# Mutations in an antibody Fv directed at a RelE/ParE family toxin

The target was a RelE/ParE family toxin from a type II toxin-antitoxin system of Actinomycetes. Its site was mostly helical, bordered by strand and loop residues, and combined nonpolar and charged side chains.

Target sequence: MYLIVPDTDTTEQIAALPTEVLREFAEILSVLELTPWAGQPQNADNPDGAVRRWTFGPAHAGQLVYLIDDRAREVHLLMVQWFGTLGDQP

Starting Fv: VH: QVQLVQSGAEVKKPGSSVKVSCKASGYTKRSAYMSWVRQAPGQGLEYLGYILLRFDIMNYNEKFKGRVTITADKSTSTAYMELSSLRSEDTAVYYCARESLSDEDDDDSFVWGQGTMVTVSS VL: DVVMTQSPLSLPVTLGQPASISCRSSQSLLYINGNNYLNWFQQRPGQSPRRLIYKASNRASGVPDRFSGSGSGTDFTLKISRVEAEDVGVYYCMQDLNFRFTFGQGTKLEIK

Predicted starting complex, target first:
Amino acid sequence: MYLIVPDTDTTEQIAALPTEVLREFAEILSVLELTPWAGQPQNADNPDGAVRRWTFGPAHAGQLVYLIDDRAREVHLLMVQWFGTLGDQP
Amino acid sequence: QVQLVQSGAEVKKPGSSVKVSCKASGYTKRSAYMSWVRQAPGQGLEYLGYILLRFDIMNYNEKFKGRVTITADKSTSTAYMELSSLRSEDTAVYYCARESLSDEDDDDSFVWGQGTMVTVSS
Amino acid sequence: DVVMTQSPLSLPVTLGQPASISCRSSQSLLYINGNNYLNWFQQRPGQSPRRLIYKASNRASGVPDRFSGSGSGTDFTLKISRVEAEDVGVYYCMQDLNFRFTFGQGTKLEIK
Repeated sequence: MYLIVPDTDTTEQIAALPTEVLREFAEILSVLELTPWAGQPQNADNPDGAVRRWTFGPAHAGQLVYLIDDRAREVHLLMVQWFGTLGDQP
Repeated sequence: QVQLVQSGAEVKKPGSSVKVSCKASGYTKRSAYMSWVRQAPGQGLEYLGYILLRFDIMNYNEKFKGRVTITADKSTSTAYMELSSLRSEDTAVYYCARESLSDEDDDDSFVWGQGTMVTVSS
Repeated sequence: DVVMTQSPLSLPVTLGQPASISCRSSQSLLYINGNNYLNWFQQRPGQSPRRLIYKASNRASGVPDRFSGSGSGTDFTLKISRVEAEDVGVYYCMQDLNFRFTFGQGTKLEIK
């Protein structure tokens, strides 16, 4: 099992996600705790790379980028972004 | 198996505050959230708010805006709910509830605390 | 917030007979991942609630197979195929489409 390791920036980015996608996002973190290599490689030319990407939300408007540290059994969150128009207002 | 143990019953005067604790035993490091729900005598279940434990993300029912504060201490696996400006209508059993979010969608880990009776009387 | 409406609010049933409880949400609970985020809880007298059904139709561990859930979108049903004396209590539906839970009013099941 991998430990999810956020930092200050990614914590603020998670707090800014629309409420409507927060449950899906939290469920993705549960998957990363078990099978972090299931995410897409961030660089398609390096498919075995430890930097992975996971999209979420309608039209894949949410993006999570993370780094797998297999030795430490850690998943470091690098970036959480929301590019959609969903949020506090419909 | 996660078990939730809440602090003991409280008798309070109107205008005061109460702080109820909820400690998780049999801890898991999985992503989880803790919510608070109350039940007045003979009434249904009423949501107060939640905390997403890993990230300290809180949200509150608008009915209680300004009177409810939910916090957590991750080092002791304990969540707290404080309700201020108590009124007789706040007399209720207060429950904490926890769900571990699993990649297998295993909701067997949805558990409730034993409840904390809070009585507000003059 | 999502409004949850249960019917009936009171359900007297003869032992051994079936029971059915309806729950309607003010918006669809079907998320883009195909899951309906609807739960059923049972609260026996003097006890904390326990989950019976999650994701509309999945029985929680340890729940007897006489309990079943069905429905999708906005309309959901809990069925008890043969009511037993231990089934007395109040039944609640709850949506968890997001973490801001809302509950139905509750259905009090009593033995006639």

All structures and binding outcomes described here were computed rather than measured. Residues are numbered sequentially along each chain. Binder residues are labelled heavy or light, and unlabelled residues belong to the target.

## Variant 1

Heavy Arg30 to Ala, heavy Tyr33 to Ala, heavy Phe55 to Ser and light Asn98 to Pro were combined. The arginine had contacted Met1 and Leu34, and the phenylalanine Pro6, Ile14 and Leu29, while the others only grazed the target.

The model indicated a greatly weakened interface, so the starting design remained the running best. No reliable pose emerged, though lost nonpolar packing was a plausible cause.

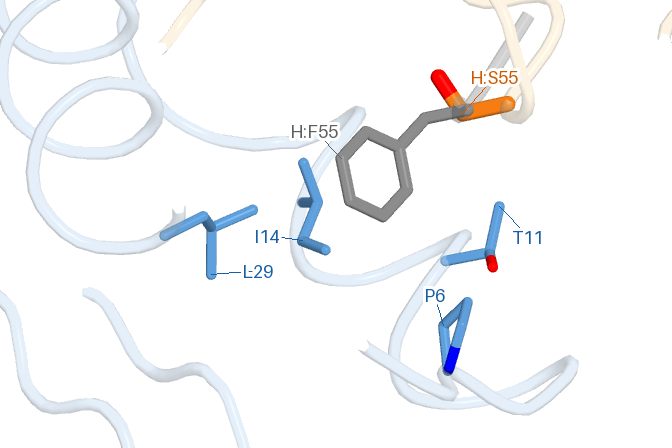
Heavy Phe55 to Ser, overlaid on the starting pose near Pro6, Ile14 and Leu29, with the old side chain gray, the new orange and target residues blue. Each close-up shows one of several predicted models, with close polar atoms joined by dashes; the text goes by what most predictions agree on, which may be fewer bonds.

## Variant 2

Heavy Ser31 to Ile changed a CDR-H1 residue that hydrogen-bonded to Glu33 through both backbone and side chain.

This variant was predicted to engage the target more strongly and became the running best. Isoleucine kept the backbone bond and packed against Ile4, Leu29 and Glu33, suggesting that covering nonpolar surface outweighed losing the hydroxyl.

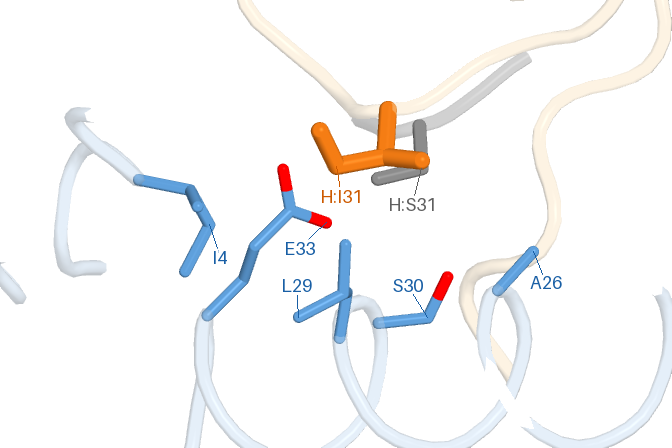
Heavy Ser31 to Ile, with Ile4, Leu29 and Glu33.

## Variant 3

Light Tyr31 to Asn accompanied light Asn33 to Asp and light Leu97 to Ile. The tyrosine had packed against and hydrogen-bonded to Glu24, whereas the others made marginal contacts.

The modelled complex was likely looser, and the mutations were dropped. The pose shifted and light Asn31 merely brushed Glu20, so losing the Glu24 contact may have contributed.

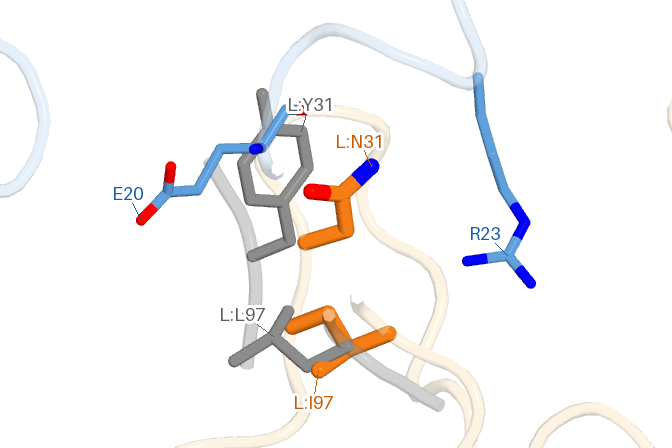
Light Tyr31 to Asn and light Leu97 to Ile near Glu20 and Arg23, with the earlier binder overlaid on the new pose.

## Variant 4

Heavy Leu101 to Ile, light Tyr31 to Gly and light Phe99 to Leu altered residues touching Ala26, Glu24 and Thr19, respectively.

According to the model, the set weakened the interface severely, and it was discarded. The binder could not be placed confidently; removing two aromatic rings was one possible reason.

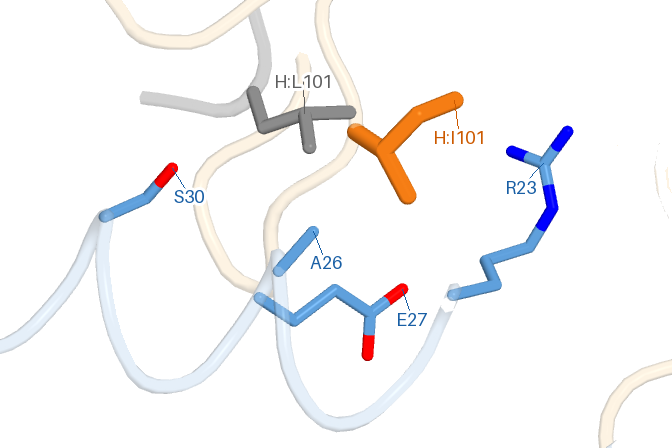
Heavy Leu101 to Ile, with Arg23, Ala26 and Glu27.

## Variant 5

Light Ile32 to Arg replaced a CDR-L1 side chain resting on the target loop at Gly57 and Pro58.

The variant was predicted to engage far less strongly and was not kept. With no dependable pose, contacts could not explain why arginine fared poorly in this background.

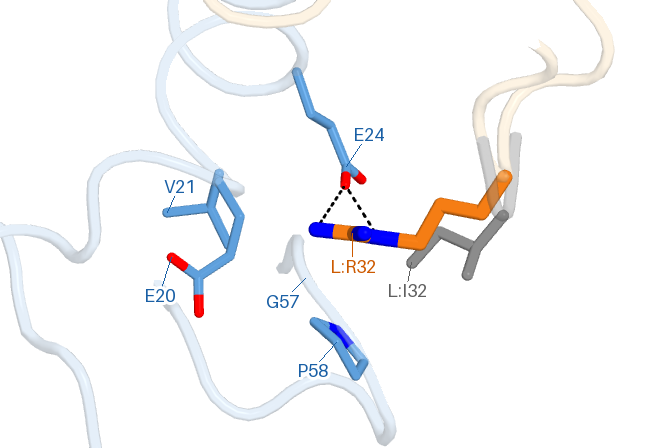
Light Ile32 to Arg, with Glu24, Gly57 and Pro58.

## Variant 6

Heavy Leu101 to Phe enlarged a CDR-H3 residue lying against Ala26.

The computed complex was likely no different in strength, and the running best stood. The ring spread over Arg23, Ala26, Glu27 and Ser30, but wider coverage of this helix apparently added little.

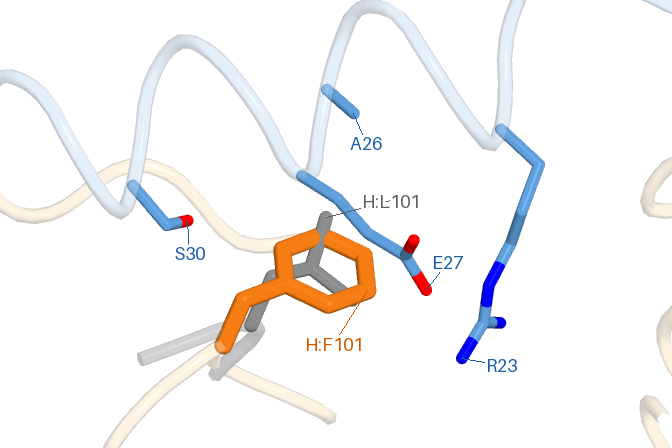
Heavy Leu101 to Phe, with Arg23, Ala26, Glu27 and Ser30.

## Variant 7

Heavy Ile57 to Val, heavy Leu101 to Gly and light Tyr37 to Trp were made together. The isoleucine had contacted Ile14 and Ala15, the leucine Ala26, and the tyrosine Arg23 and Glu27.

The model reported a much weaker interface, and the set was rejected. No trustworthy pose was available to distinguish lost packing from crowding by tryptophan.

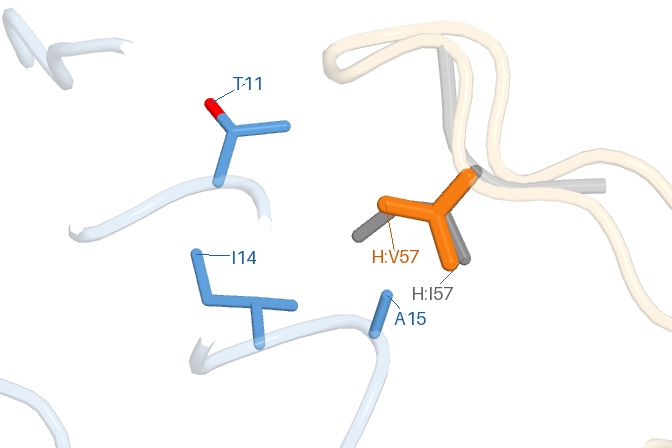
Heavy Ile57 to Val, with Thr11, Ile14 and Ala15.

## Variant 8

This variant carried heavy Lys29 to His, heavy Ile57 to Tyr, light Tyr37 to Arg and light Asn98 to Ala. Only the isoleucine (on Ile14 and Ala15) and tyrosine (on Arg23 and Glu27) had made substantial contacts.

Predicted engagement fell far below that of the running best, which was retained. The pose was uncertain, although an arginine near Arg23 might have been repelled.

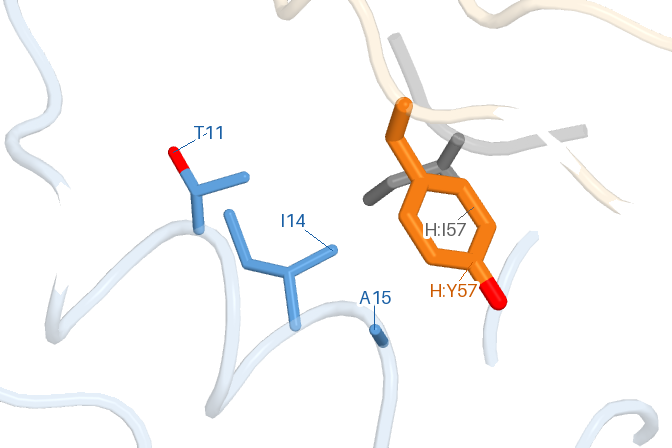
Heavy Ile57 to Tyr, with Thr11, Ile14 and Ala15.

## Variant 9

Heavy Lys29 to Leu joined light Tyr31 to Val and light Ile32 to Phe. The lysine had grazed Leu3 and Glu33, the tyrosine had bonded to Glu24, and the isoleucine had covered Gly57 and Pro58.

The modelled complex was likely far looser, and nothing was carried forward. Phenylalanine preserved the loop contacts and reached Glu24, but neither other replacement held a steady contact. The missing tyrosine was again a possible cause.

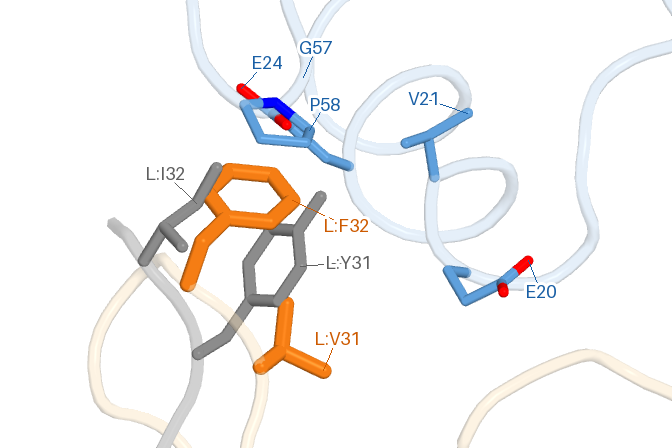
Light Ile32 to Phe and light Tyr31 to Val, with Glu24, Gly57 and Pro58.

## Variant 10

Heavy Glu104 to Ala, light Asn33 to Asp and light Lys55 to Arg were combined. The glutamate had touched Leu34, while the asparagine skimmed Glu27 and the lysine formed a salt bridge with it.

In the model, these mutations weakened the interface greatly, and they were set aside. No clear pose resulted, but aspartate near Glu27 could have introduced repulsion.

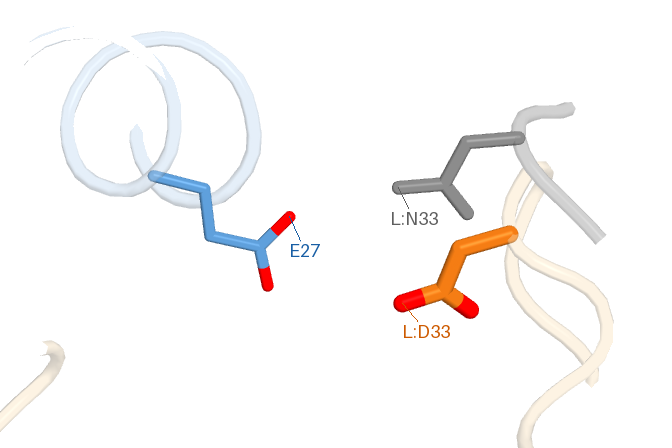
Light Asn33 to Asp, with Glu27.

## Variant 11

Heavy Arg54 to Lys, heavy Leu101 to Phe and light Asp96 to Asn were introduced. The original residues had, respectively, hydrogen-bonded to the Ile4 backbone, contacted Ala26 and formed a salt bridge with Arg23.

The variant was predicted to engage more strongly and became the running best. Lysine kept the Ile4 bond and added packing. Phenylalanine lay against Ala26 and Glu27 and bonded through its backbone to Ser30, while asparagine met Arg23 through packing and a backbone hydrogen bond. Because phenylalanine alone had been neutral, the gain probably required at least one other mutation.

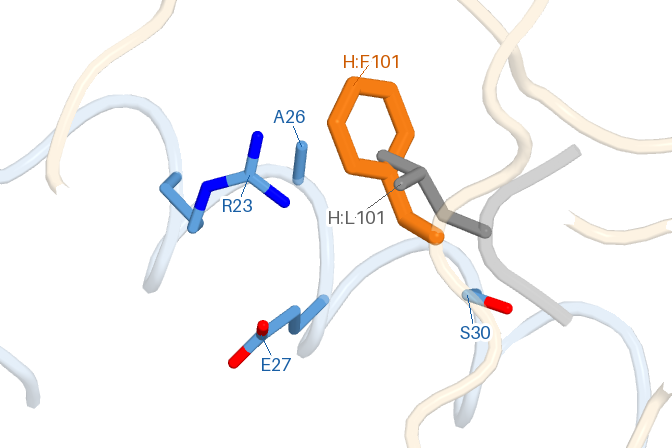
Heavy Leu101 to Phe, with Ala26, Glu27 and Ser30.

## Variant 12

Four heavy-chain mutations were combined: Lys29 to Arg, Arg30 to Asn, Tyr33 to Phe and Leu52 to Phe. The lysine had touched Met1, and the arginine had engaged Ser30, Glu33 and Leu34. The tyrosine had hydrogen-bonded to Arg23, whereas the leucine lacked a steady partner.

The computed complex was likely far tighter, making this the running best. Heavy Arg29 took over the Glu33 salt bridge as heavy Asn30 disengaged. Heavy Phe33 packed against Leu22, and heavy Phe52 against Ile14. Added nonpolar burial plausibly helped, although no mutation was isolated.

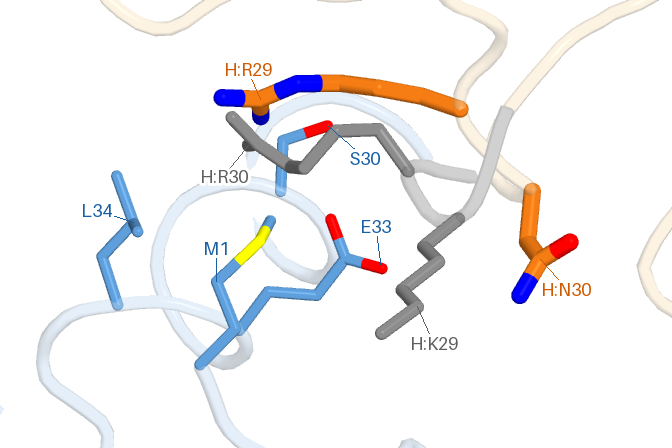
Heavy Arg30 to Asn and heavy Lys29 to Arg, with Met1, Ser30, Glu33 and Leu34.

## Variant 13

Heavy Phe101 to Asp replaced a residue contacting Arg23, Ala26, Glu27 and Ser30.

The model left the interface about as strong, and the running best was unchanged. Aspartate only brushed Ala26 and Glu27, again suggesting that extensive packing here was dispensable.

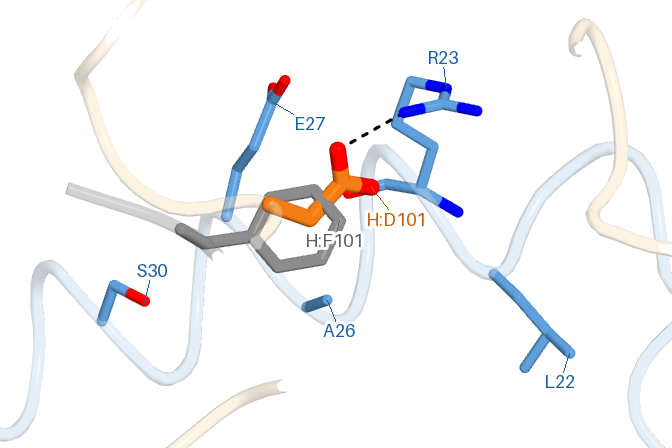
Heavy Phe101 to Asp, with Arg23, Ala26 and Glu27.

## Variant 14

Heavy Ile57 to Leu altered a CDR-H2 residue lying across Thr11, Ile14 and Ala15.

The variant was expected to engage about as strongly as the running best and was not adopted. Leucine kept the same partners, probably because it matches isoleucine in size and hydrophobicity.

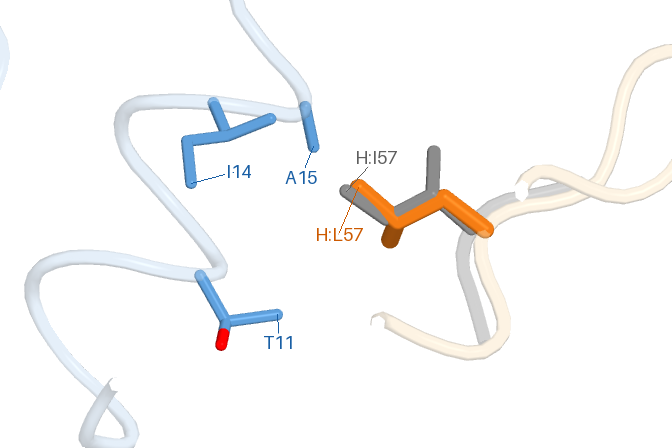
Heavy Ile57 to Leu, with Thr11, Ile14 and Ala15.

## Variant 15

Heavy Ile31 to Leu, heavy Lys54 to Met and light Ile32 to Arg were made together. The first position had contacted Ala26 and Leu29, the second Ile4, and the third Gly57 and Pro58.

The modelled complex was likely no tighter or looser, so the running best stood. Leucine added Ser30, and methionine retained Ile4 packing without the hydrogen bond. Arginine kept the loop contacts, bonded to the Gly57 backbone and formed a salt bridge with Glu24. Its cost in variant 5 therefore seemed to depend on the surrounding sequence.

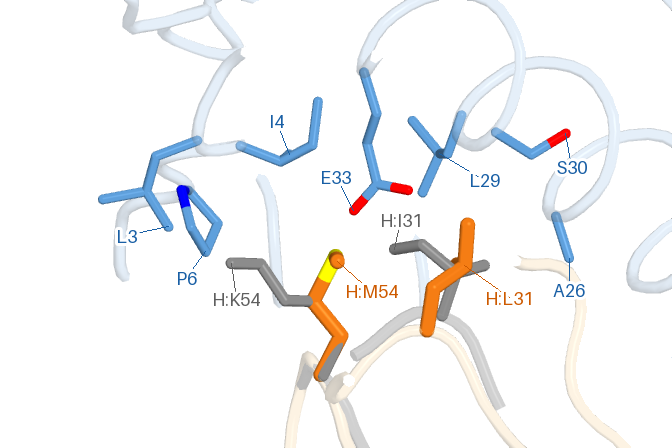
Heavy Ile31 to Leu and heavy Lys54 to Met, with Ile4, Ala26, Leu29 and Ser30.

## Variant 16

The heavy chain received Phe33 to Val, Glu99 to Asp and Asp103 to Gln. These residues had, respectively, covered Leu22, formed a salt bridge with Arg23 and grazed Leu34.

The model indicated a weaker interface, and the set was dropped. The salt bridge survived and glutamine reached Glu27, but valine lost Leu22 and heavy Phe52 left Ile14. Reduced aromatic packing was a likely explanation.

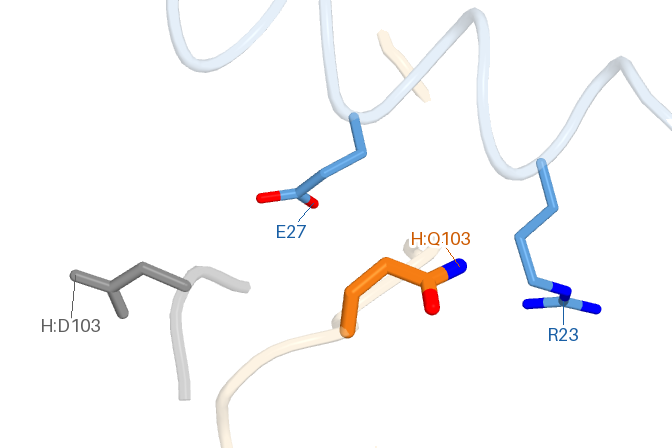
Heavy Asp103 to Gln near Arg23 and Glu27, with the earlier binder overlaid on the new pose.

## Variant 17

Heavy Phe52 to Tyr, heavy Phe55 to Val and light Leu97 to Val were combined. The first ring had contacted Ile14, and the second Pro6, Ile14, Leu29 and Leu77; the leucine was peripheral.

The variant was predicted to engage far less strongly and was rejected. Tyrosine retained Ile14, but heavy Val55 no longer reached Leu29 or Leu77, probably leaving that patch underfilled. Light Tyr31 also lost its Glu24 hydrogen bond.

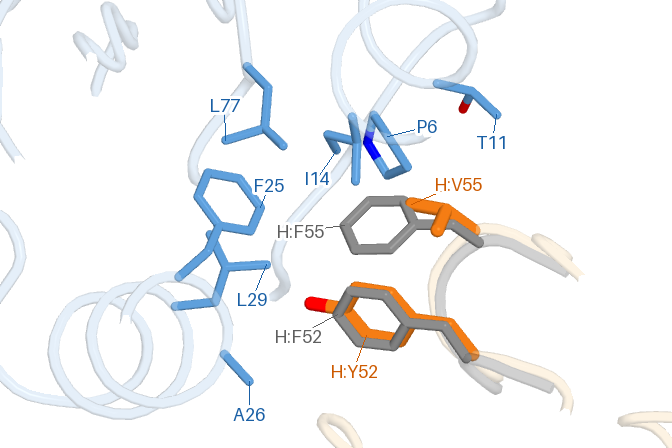
Heavy Phe55 to Val and heavy Phe52 to Tyr, with Pro6, Ile14, Leu29 and Leu77.

## Variant 18

Heavy Arg29 to His changed the salt-bridge partner of Glu33.

The computed complex was likely as tight as before, and the running best was kept. Histidine hydrogen-bonded to Glu33, suggesting that a polar contact sufficed.

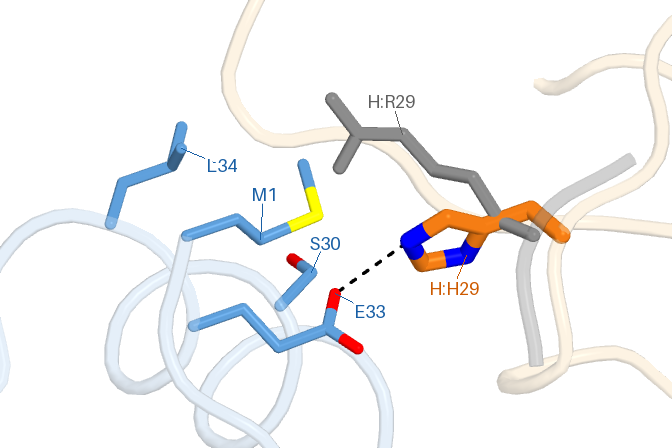
Heavy Arg29 to His, with Met1, Glu33 and Leu34.

## Overall best design and target preferences

Variant 12, which inherited the mutations of variants 2 and 11, was the overall best. It had a confidently modelled interface and was predicted to bind far better than the starting design.

Final Fv: VH: QVQLVQSGAEVKKPGSSVKVSCKASGYTRNIAFMSWVRQAPGQGLEYLGYIFLKFDIMNYNEKFKGRVTITADKSTSTAYMELSSLRSEDTAVYYCARESFSDEDDDDSFVWGQGTMVTVSS VL: DVVMTQSPLSLPVTLGQPASISCRSSQSLLYINGNNYLNWFQQRPGQSPRRLIYKASNRASGVPDRFSGSGSGTDFTLKISRVEAEDVGVYYCMQNLNFRFTFGQGTKLEIK

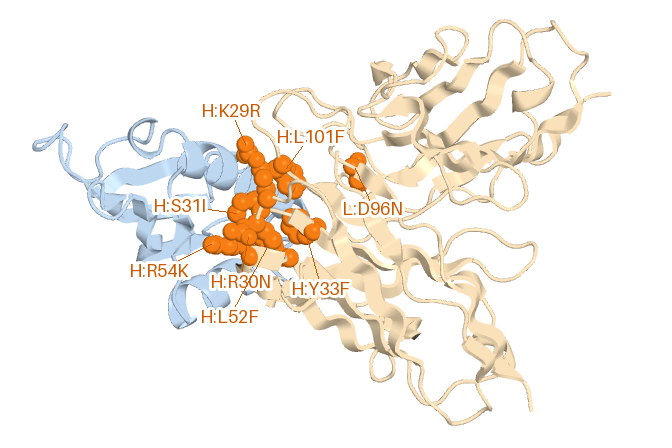
The final complex, with the target pale blue, the binder pale orange and side chains differing from the start as orange spheres.

The predictions favored hydrophobic coverage of the surface around Ile14, Leu22 and Leu29. Isoleucine at heavy 31 gave the only individually isolated gain. Combined mutations supported phenylalanine at heavy 33, 52 and 55, while heavy 57 accepted isoleucine or leucine.

Around this core, the favored design met Arg23 with heavy Glu99, light Tyr37, light Asn96 and light Phe99, Glu24 with light Tyr31, and Ile4 with heavy Lys54. Arginine or histidine at heavy 29 suited Glu33, and heavy 101 tolerated leucine, phenylalanine or aspartate.

The predictions disfavored variants that shrank heavy Phe55 or heavy Phe33, replaced light Tyr31 or light Tyr37, or put aspartate at light 33, although each change came with others. At light 32, isoleucine was safer than arginine, whose predicted effect varied with context.